Engineer: A phenylalanine sits among acidic and small hydrophobic residues on a helical stretch of our target, tRNA 2-thiouridine synthesizing protein B from Paraferrimonas haliotis. The target sequence is: MILHRINTAHTESNGLDVCLTYLNDNDTLVLAQNAVVCACMPSLKQRLSGLSVKIMSDDLTARGLQHKLTIDAELIDDSQFVELCASHNKVITW

The starting nanobody, numbered sequentially rather than by an antibody scheme, is: QVQLQESGGGLVQAGGSLRLSCAASGNTIGNYFMGWYRQAPGKEREFVAAINRSGNTYYADSVKGRFTISRDNAKNTVYLQMNSLKPEDTAVYYCASLTNGYWGQGTQVTVSS

Predicted starting complex, target first:
């Protein structure tokens, strides 16, 4: 079980694209920093649907995006991120 | 880029204490979510402790009350104080920037009965 963290928007790097290539059924995807924009892009909705996606709540609020989500994903805080780190064997940042 | 170097590992008797250090170079770590992981022989790497930007700390259940993570921003260093050590704490301990995905080389901790 791998925890995947993305910090960059889809328009800034290939990080999400590469991550989705390696993502396994039991893995979790965390969108953080600028990557929270990916959860607001209709063009990415299909690719993200059905995945275990979490969004850092503070990063979403800091960008004014809390009302623009195009996917159903759990918003998490730092404590919940630590819980994910503890429950996964490896953390990769893309 | 951040480079992380662990130190302070060694051999200690059960019930003893060790303090691990993780010195960072390249960038300051005060803005990062920093953590400690460990890996025992034949086992998967497991979470030990973390400290966020605001100084809030988090611990695995197996180490709560015995281990303390802290950070000294002036020295650009994260610490893991390990008390009441048990043989099951024997592992290679890794420092990590959980924000950036950088990992140290690891330091061996061996706890003898």
């Amino acid at each position: 079980m791998i925890l995947h963290r993305i910090n960059t928007a889809h328009t800034e790097s290939n990080g999400l694209d590469v991550c989705l290539t390696y993502l396994n059924d039991n893995d979790t995807l965390v969108l953080a920093q600028n990557a929270v924009v990916c959860a607001c892009m209709p063009s990415l909705k299909q690719r993200l649907s059905g995945l275990s996606v979490k969004i850092m709540s503070d990063d979403l609020t800091a960008r004014g995006l809390q009302h623009k989500l195009t996917i159903d994903a759990e918003l998490i805080d730092d404590s919940q991120f630590v819980e994910l780190c503890a429950s996964h064997n490896k953390v990769i940042t893309w | 880029q951040v480079q992380l170097q662990e130190s302070g590992g060694g051999l200690v008797q059960a019930g003893g204490s060790l303090r691990l250090s993780c010195a960072a170079s390249g960038n300051t770590i005060g803005n990062y979510f920093m953590g400690w992981y460990r890996q025992a022989p034949g086992k998967e790497r497991e979470f030990v402790a973390a400290i966020n930007r605001s100084g809030n700390t988090y611990y695995a259940d197996s180490v709560k009350g015995r281990f303390t993570i802290s950070r000294d921003n002036a020295k650009n260093t994260v610490y893991l104080q390990m008390n009441s050590l048990k043989p099951e704490d024997t592992a290679v301990y890794y420092c990590a920037s959980l924000t950036n995905g950088y990992w140290g080389q690891g330091t061996q901790v061996t706890v003898s009965s």

Analyst: Every structure and binding effect here is computed, and however plausible, none is measured.

Engineer: How is binding affected by N100S in the binder's CDR3?

Analyst: It isn't, really, in the prediction. Neither the start nor this variant settles into a reliable pose, so there are no contacts to compare. The start remains the reference.

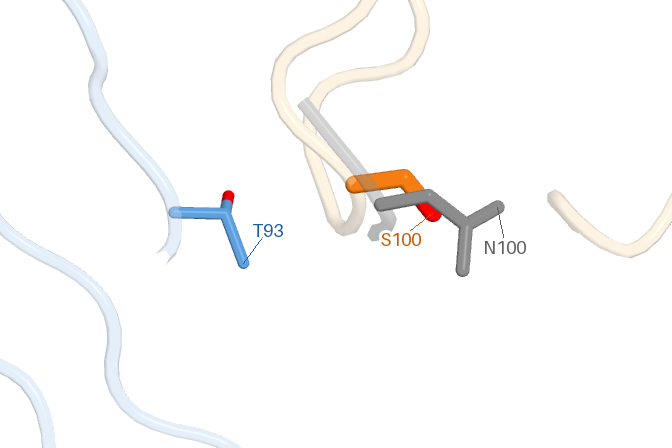
N100S near target Thr93, with the old side chain gray, the new one orange and target residues blue. These views use one predicted model apiece and draw its polar contacts as dashes; the text goes by what most predictions agree on, which may be fewer bonds.

Engineer: What do I29V, Y58L and T99S together do to affinity?

Analyst: They lower predicted affinity. Each shrinks a side chain, one per CDR, but the pose stays uncertain and no single change can be blamed.

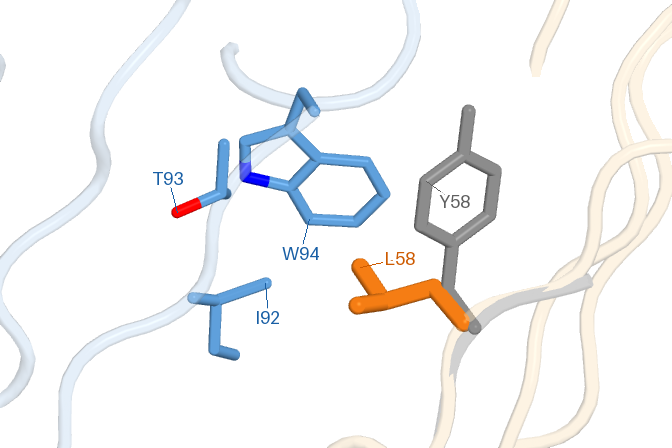
Y58L near target Ile92, Thr93 and Trp94, with the old binder laid onto the new pose.

Engineer: Is F33I in CDR1 bad news for binding?

Analyst: No, good news: predicted binding rises sharply. With Phe33 there is no dependable pose, whereas Ile33 rests against target Asp78, Phe81 and Val82. A compact, branched side chain probably fits this helical surface better than a ring. This becomes the reference.

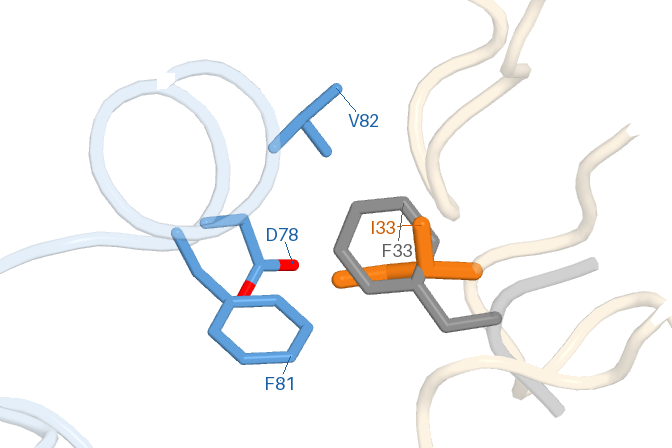
F33I with target Asp78, Phe81 and Val82.

Engineer: Is L98F in CDR3 an upgrade or a downgrade?

Analyst: A predicted downgrade. Leucine and phenylalanine both lie against target Cys85, so the larger ring finds no new partner. Leu98 stays.

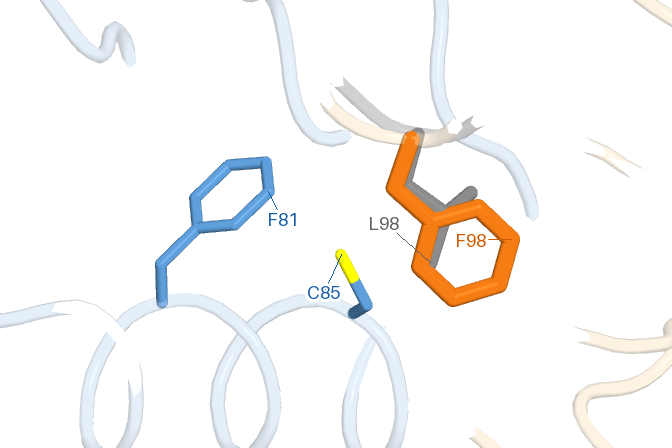
L98F with target Phe81 and Cys85.

Engineer: How is binding affected by combining I33L, A50F and T99L?

Analyst: Very negatively, in the model, and the pose becomes unreliable. In the reference, Ile33 sits on the helix, Ala50 in CDR2 meets target Val82, and Thr99 makes backbone hydrogen bonds with target Arg5 and Asn7. Added bulk at 50 or 99 could crowd the interface, but the three effects can't be separated.

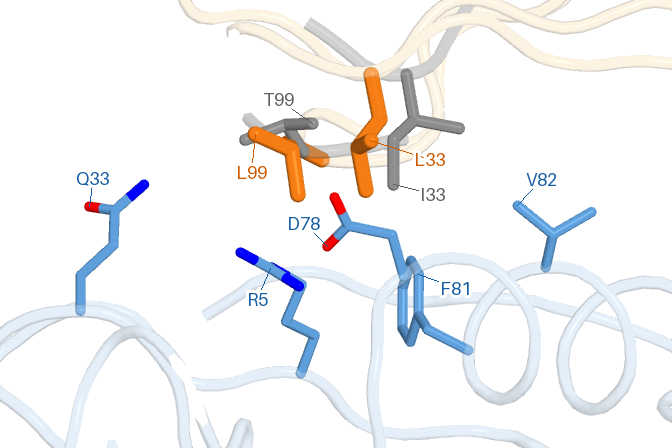
T99L and I33L with target Arg5, Gln33, Asp78, Phe81 and Val82.

Engineer: What does L98M do to affinity?

Analyst: It lowers the computed affinity. Methionine keeps leucine's contact with target Cys85, so contacts don't explain the drop. Since phenylalanine also falls short, leucine's branched shape may simply fit best.

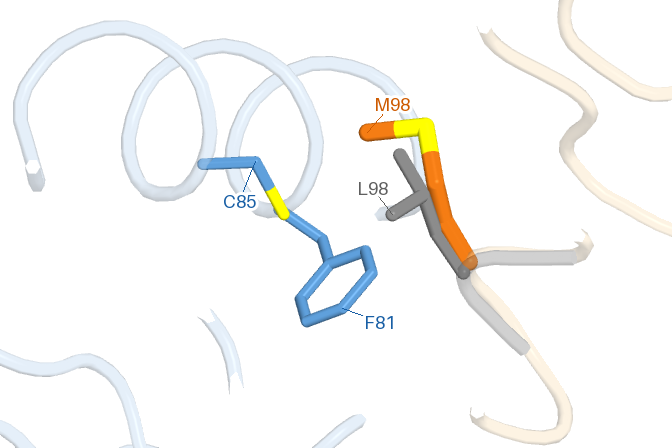
L98M with target Phe81 and Cys85.

Engineer: Is G101Y in CDR3 bad news?

Analyst: Yes, predicted binding suffers badly. Gly101 only grazes target Thr93, on a strand, and with tyrosine the binder has no trustworthy pose. The loop may need glycine's small size or backbone freedom.

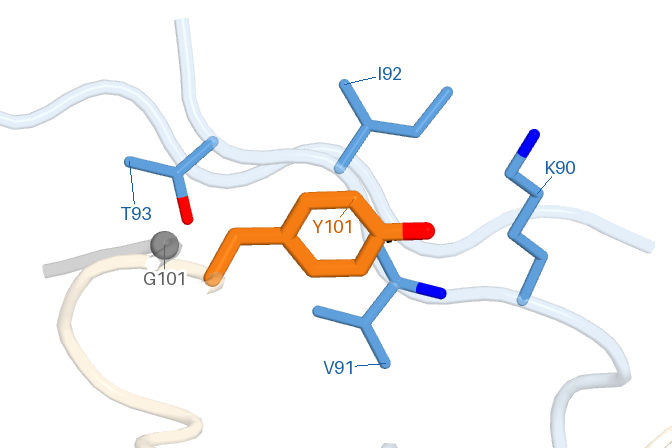
G101Y with target Lys90, Val91, Ile92 and Thr93.

Engineer: Is G101R an upgrade or a downgrade?

Analyst: A large predicted downgrade. The light touch on target Thr93 again gives way to an uncertain pose. A flexible, charged side chain fares like an aromatic one, suggesting that losing glycine is the problem.

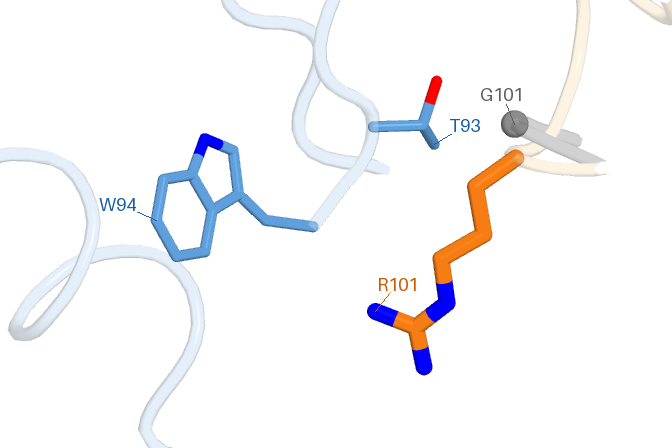
G101R with target Thr93 and Trp94.

Engineer: How is binding affected by N52T in CDR2?

Analyst: Very positively, the model says. Asn52 just brushes target Ser79, while Thr52 sits against Asp78. Threonine's short, branched side chain may nestle closer to the helix. Although binder Ile33 loses its contact with Val82, this becomes the reference.

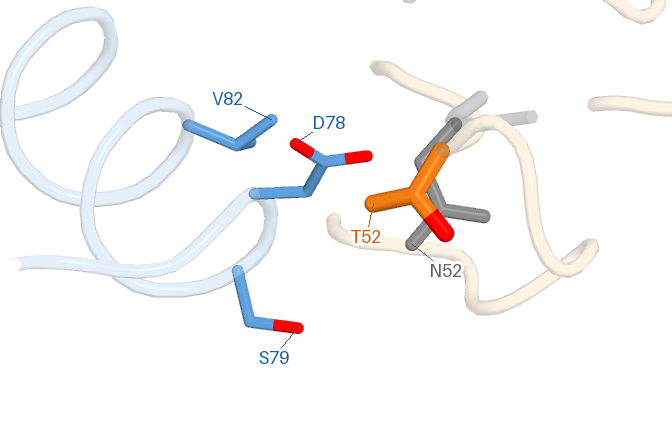
N52T with target Asp78, Ser79 and Val82.

Engineer: What does T52Y do to affinity?

Analyst: It lowers the expected affinity. Tyrosine trades target Asp78 for Ser79 and Val82, and binder Ile33 regains Val82. A close fit at Asp78 seems worth more than that wider coverage, so Thr52 stays.

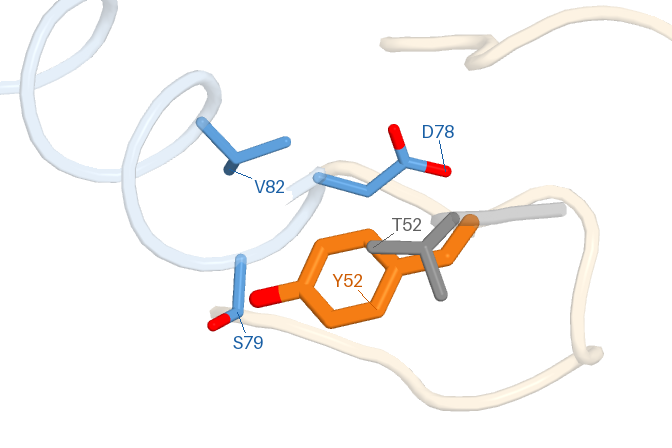
T52Y with target Asp78, Ser79 and Val82.

Engineer: Is N56G in CDR2 bad news?

Analyst: No, the prediction is neutral. Asn56 only skims target Ser79 and glycine makes no lasting contact, so there is apparently little to lose. The reference stands.

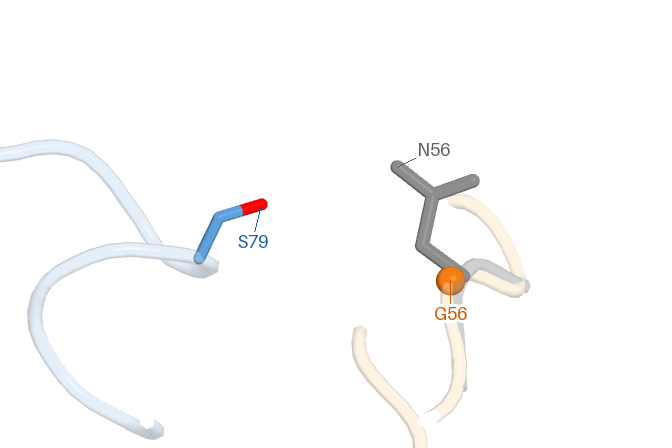
N56G with target Ser79.

Engineer: Is G101L an upgrade or a downgrade?

Analyst: A predicted downgrade, though milder than with tyrosine or arginine. Leucine lies along target Val91, Ile92 and Thr93, where glycine hardly reaches Thr93. The extra packing presumably can't repay the cost of replacing glycine in this loop.

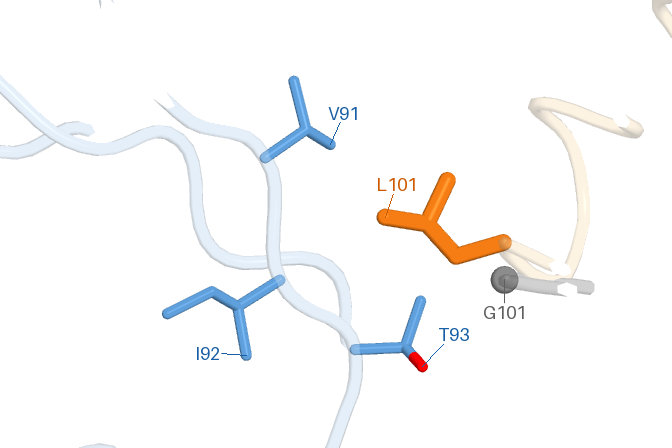
G101L with target Val91, Ile92 and Thr93.

Engineer: How is binding affected by I33M, R53S and T99V together?

Analyst: Very negatively, as modelled. Met33 keeps target Asp78 and Phe81 and adds Val82. Val99 leans on Arg5, with backbone hydrogen bonds to Asn7 and Thr93 instead of Arg5 and Asn7. In CDR2, Arg53's salt bridges to target Asp58 and Asp78 vanish with serine, and Thr52 loses Asp78 too. Removing a positive charge beside two aspartates is a plausible cause, but it isn't isolated.

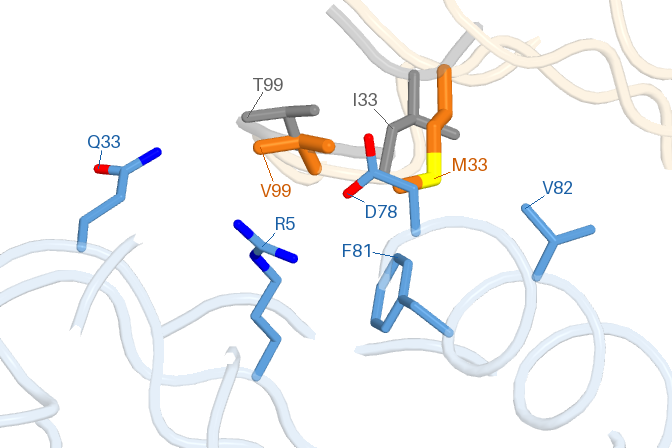
T99V and I33M with target Arg5, Gln33, Asp78, Phe81 and Val82.

Engineer: What does N56L do to affinity?

Analyst: Nothing meaningful; predicted affinity holds steady. Leucine brushes target Ser79 as lightly as asparagine does. With glycine also neutral, this position looks peripheral, and Asn56 stays.

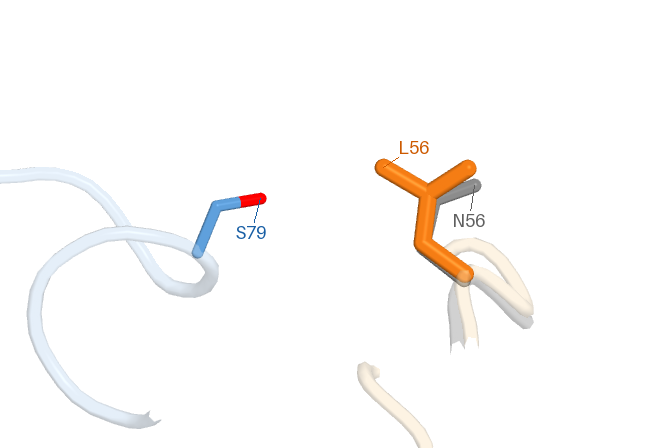
N56L with target Ser79.

Engineer: Is Y32M in CDR1 bad news?

Analyst: No, predicted binding rises, and this becomes the reference. Neither tyrosine nor methionine makes a steady target contact, but binder Arg53 gains a backbone hydrogen bond with target Asp78. The effect may be indirect, through how the neighbouring loops settle.

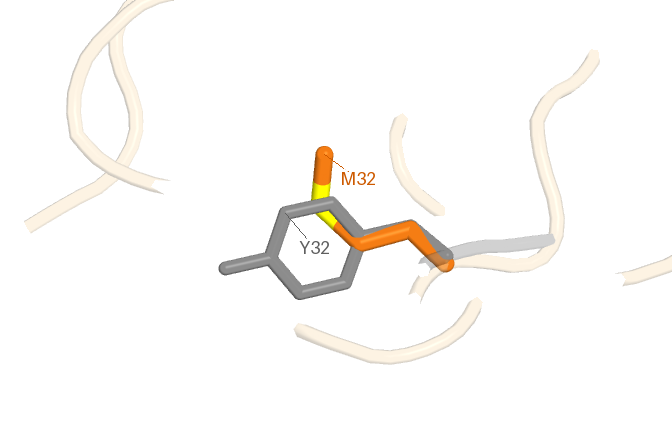
Y32M, with no target residue close enough to be drawn.

Engineer: Is I33W an upgrade or a downgrade?

Analyst: A steep predicted downgrade. Ile33 rests on target Asp78 and Phe81, while tryptophan leaves no reliable pose. That echoes the original phenylalanine and suggests that aromatic rings are too bulky here.

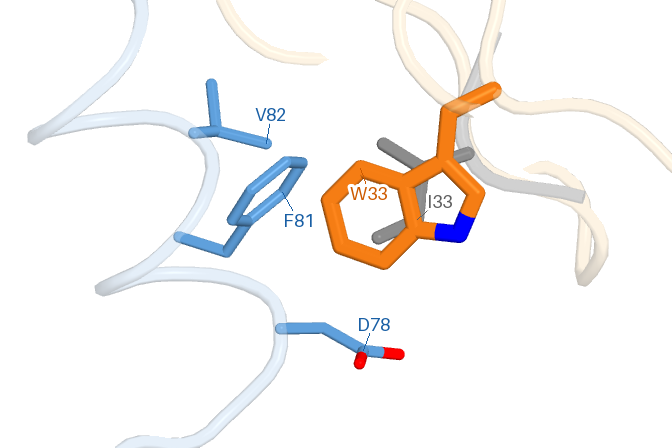
I33W with target Asp78, Phe81 and Val82.

Engineer: How is binding affected by Y58L, T99S and N100D together?

Analyst: Positively, in the prediction, so all three carry forward. Binder Tyr58 hydrogen-bonds to target Ser79 and lies against Ser79 and Val82, whereas Leu58 covers Val82 and Glu83. Ser99 keeps the backbone hydrogen bonds with Arg5 and Asn7, and Asp100, like asparagine, only grazes Asn7, Gln33 and Thr93. Elsewhere, binder Phe47 shifts from Val82 to Cys85, Thr52 adds Val82, and Arg53 loses its salt bridge to target Asp58.

No single change earns the credit. Y58L and T99S also appear in the earlier losing variant with I29V, before there is a reliable pose, so their value may depend on context.

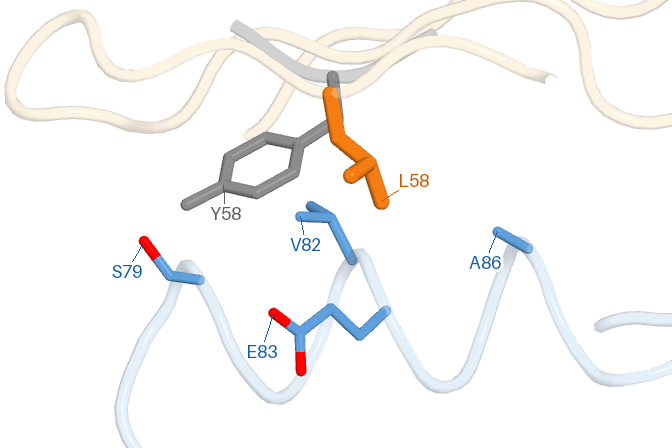
Y58L with target Ser79, Val82, Glu83 and Ala86.

Engineer: Which design is best overall?

Analyst: That last variant, carrying Y32M, F33I, N52T, Y58L, T99S and N100D. It has a confidently modelled interface and is predicted to bind far better than the start. Its sequence is: QVQLQESGGGLVQAGGSLRLSCAASGNTIGNMIMGWYRQAPGKEREFVAAITRSGNTLYADSVKGRFTISRDNAKNTVYLQMNSLKPEDTAVYYCASLSDGYWGQGTQVTVSS

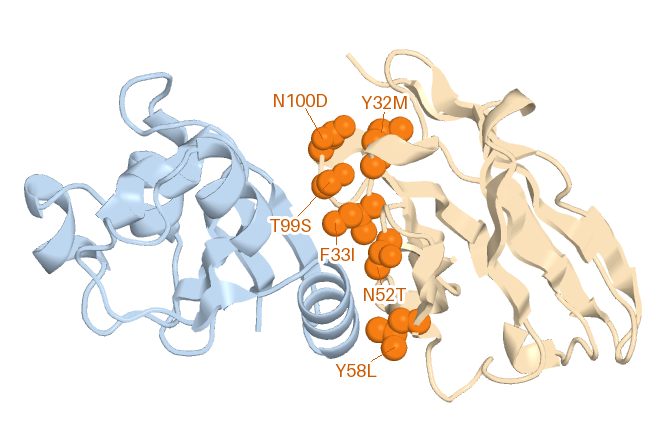
The final complex, with the target pale blue, the binder pale orange and side chains that differ from the start as orange spheres.

Engineer: What does this target want from a binder?

Analyst: The predictions favor compact side chains along the target helix from Asp78 to Ala86. Binder Ile33 covers Asp78 and Phe81, Thr52 meets Asp78 and Val82, Ala50 meets Val82, and Leu58 spans Val82 and Glu83. Leu98 rests on Cys85, and framework Phe47 on Cys85 and Ala86. Two polar anchors complete the site: the positive Arg53 pairs with target Asp78, and Ser99 makes backbone hydrogen bonds with target Arg5 and Asn7.

They also favor glycine at binder position 101 and methionine over tyrosine at 32, while 56 is tolerant. They argue against aromatic rings at 33, 52 and 98, methionine at 98 and, less certainly, giving up Arg53. Extra contact alone is a poor guide here, since Tyr52 and Leu101 each touch more target residues yet lower predicted binding.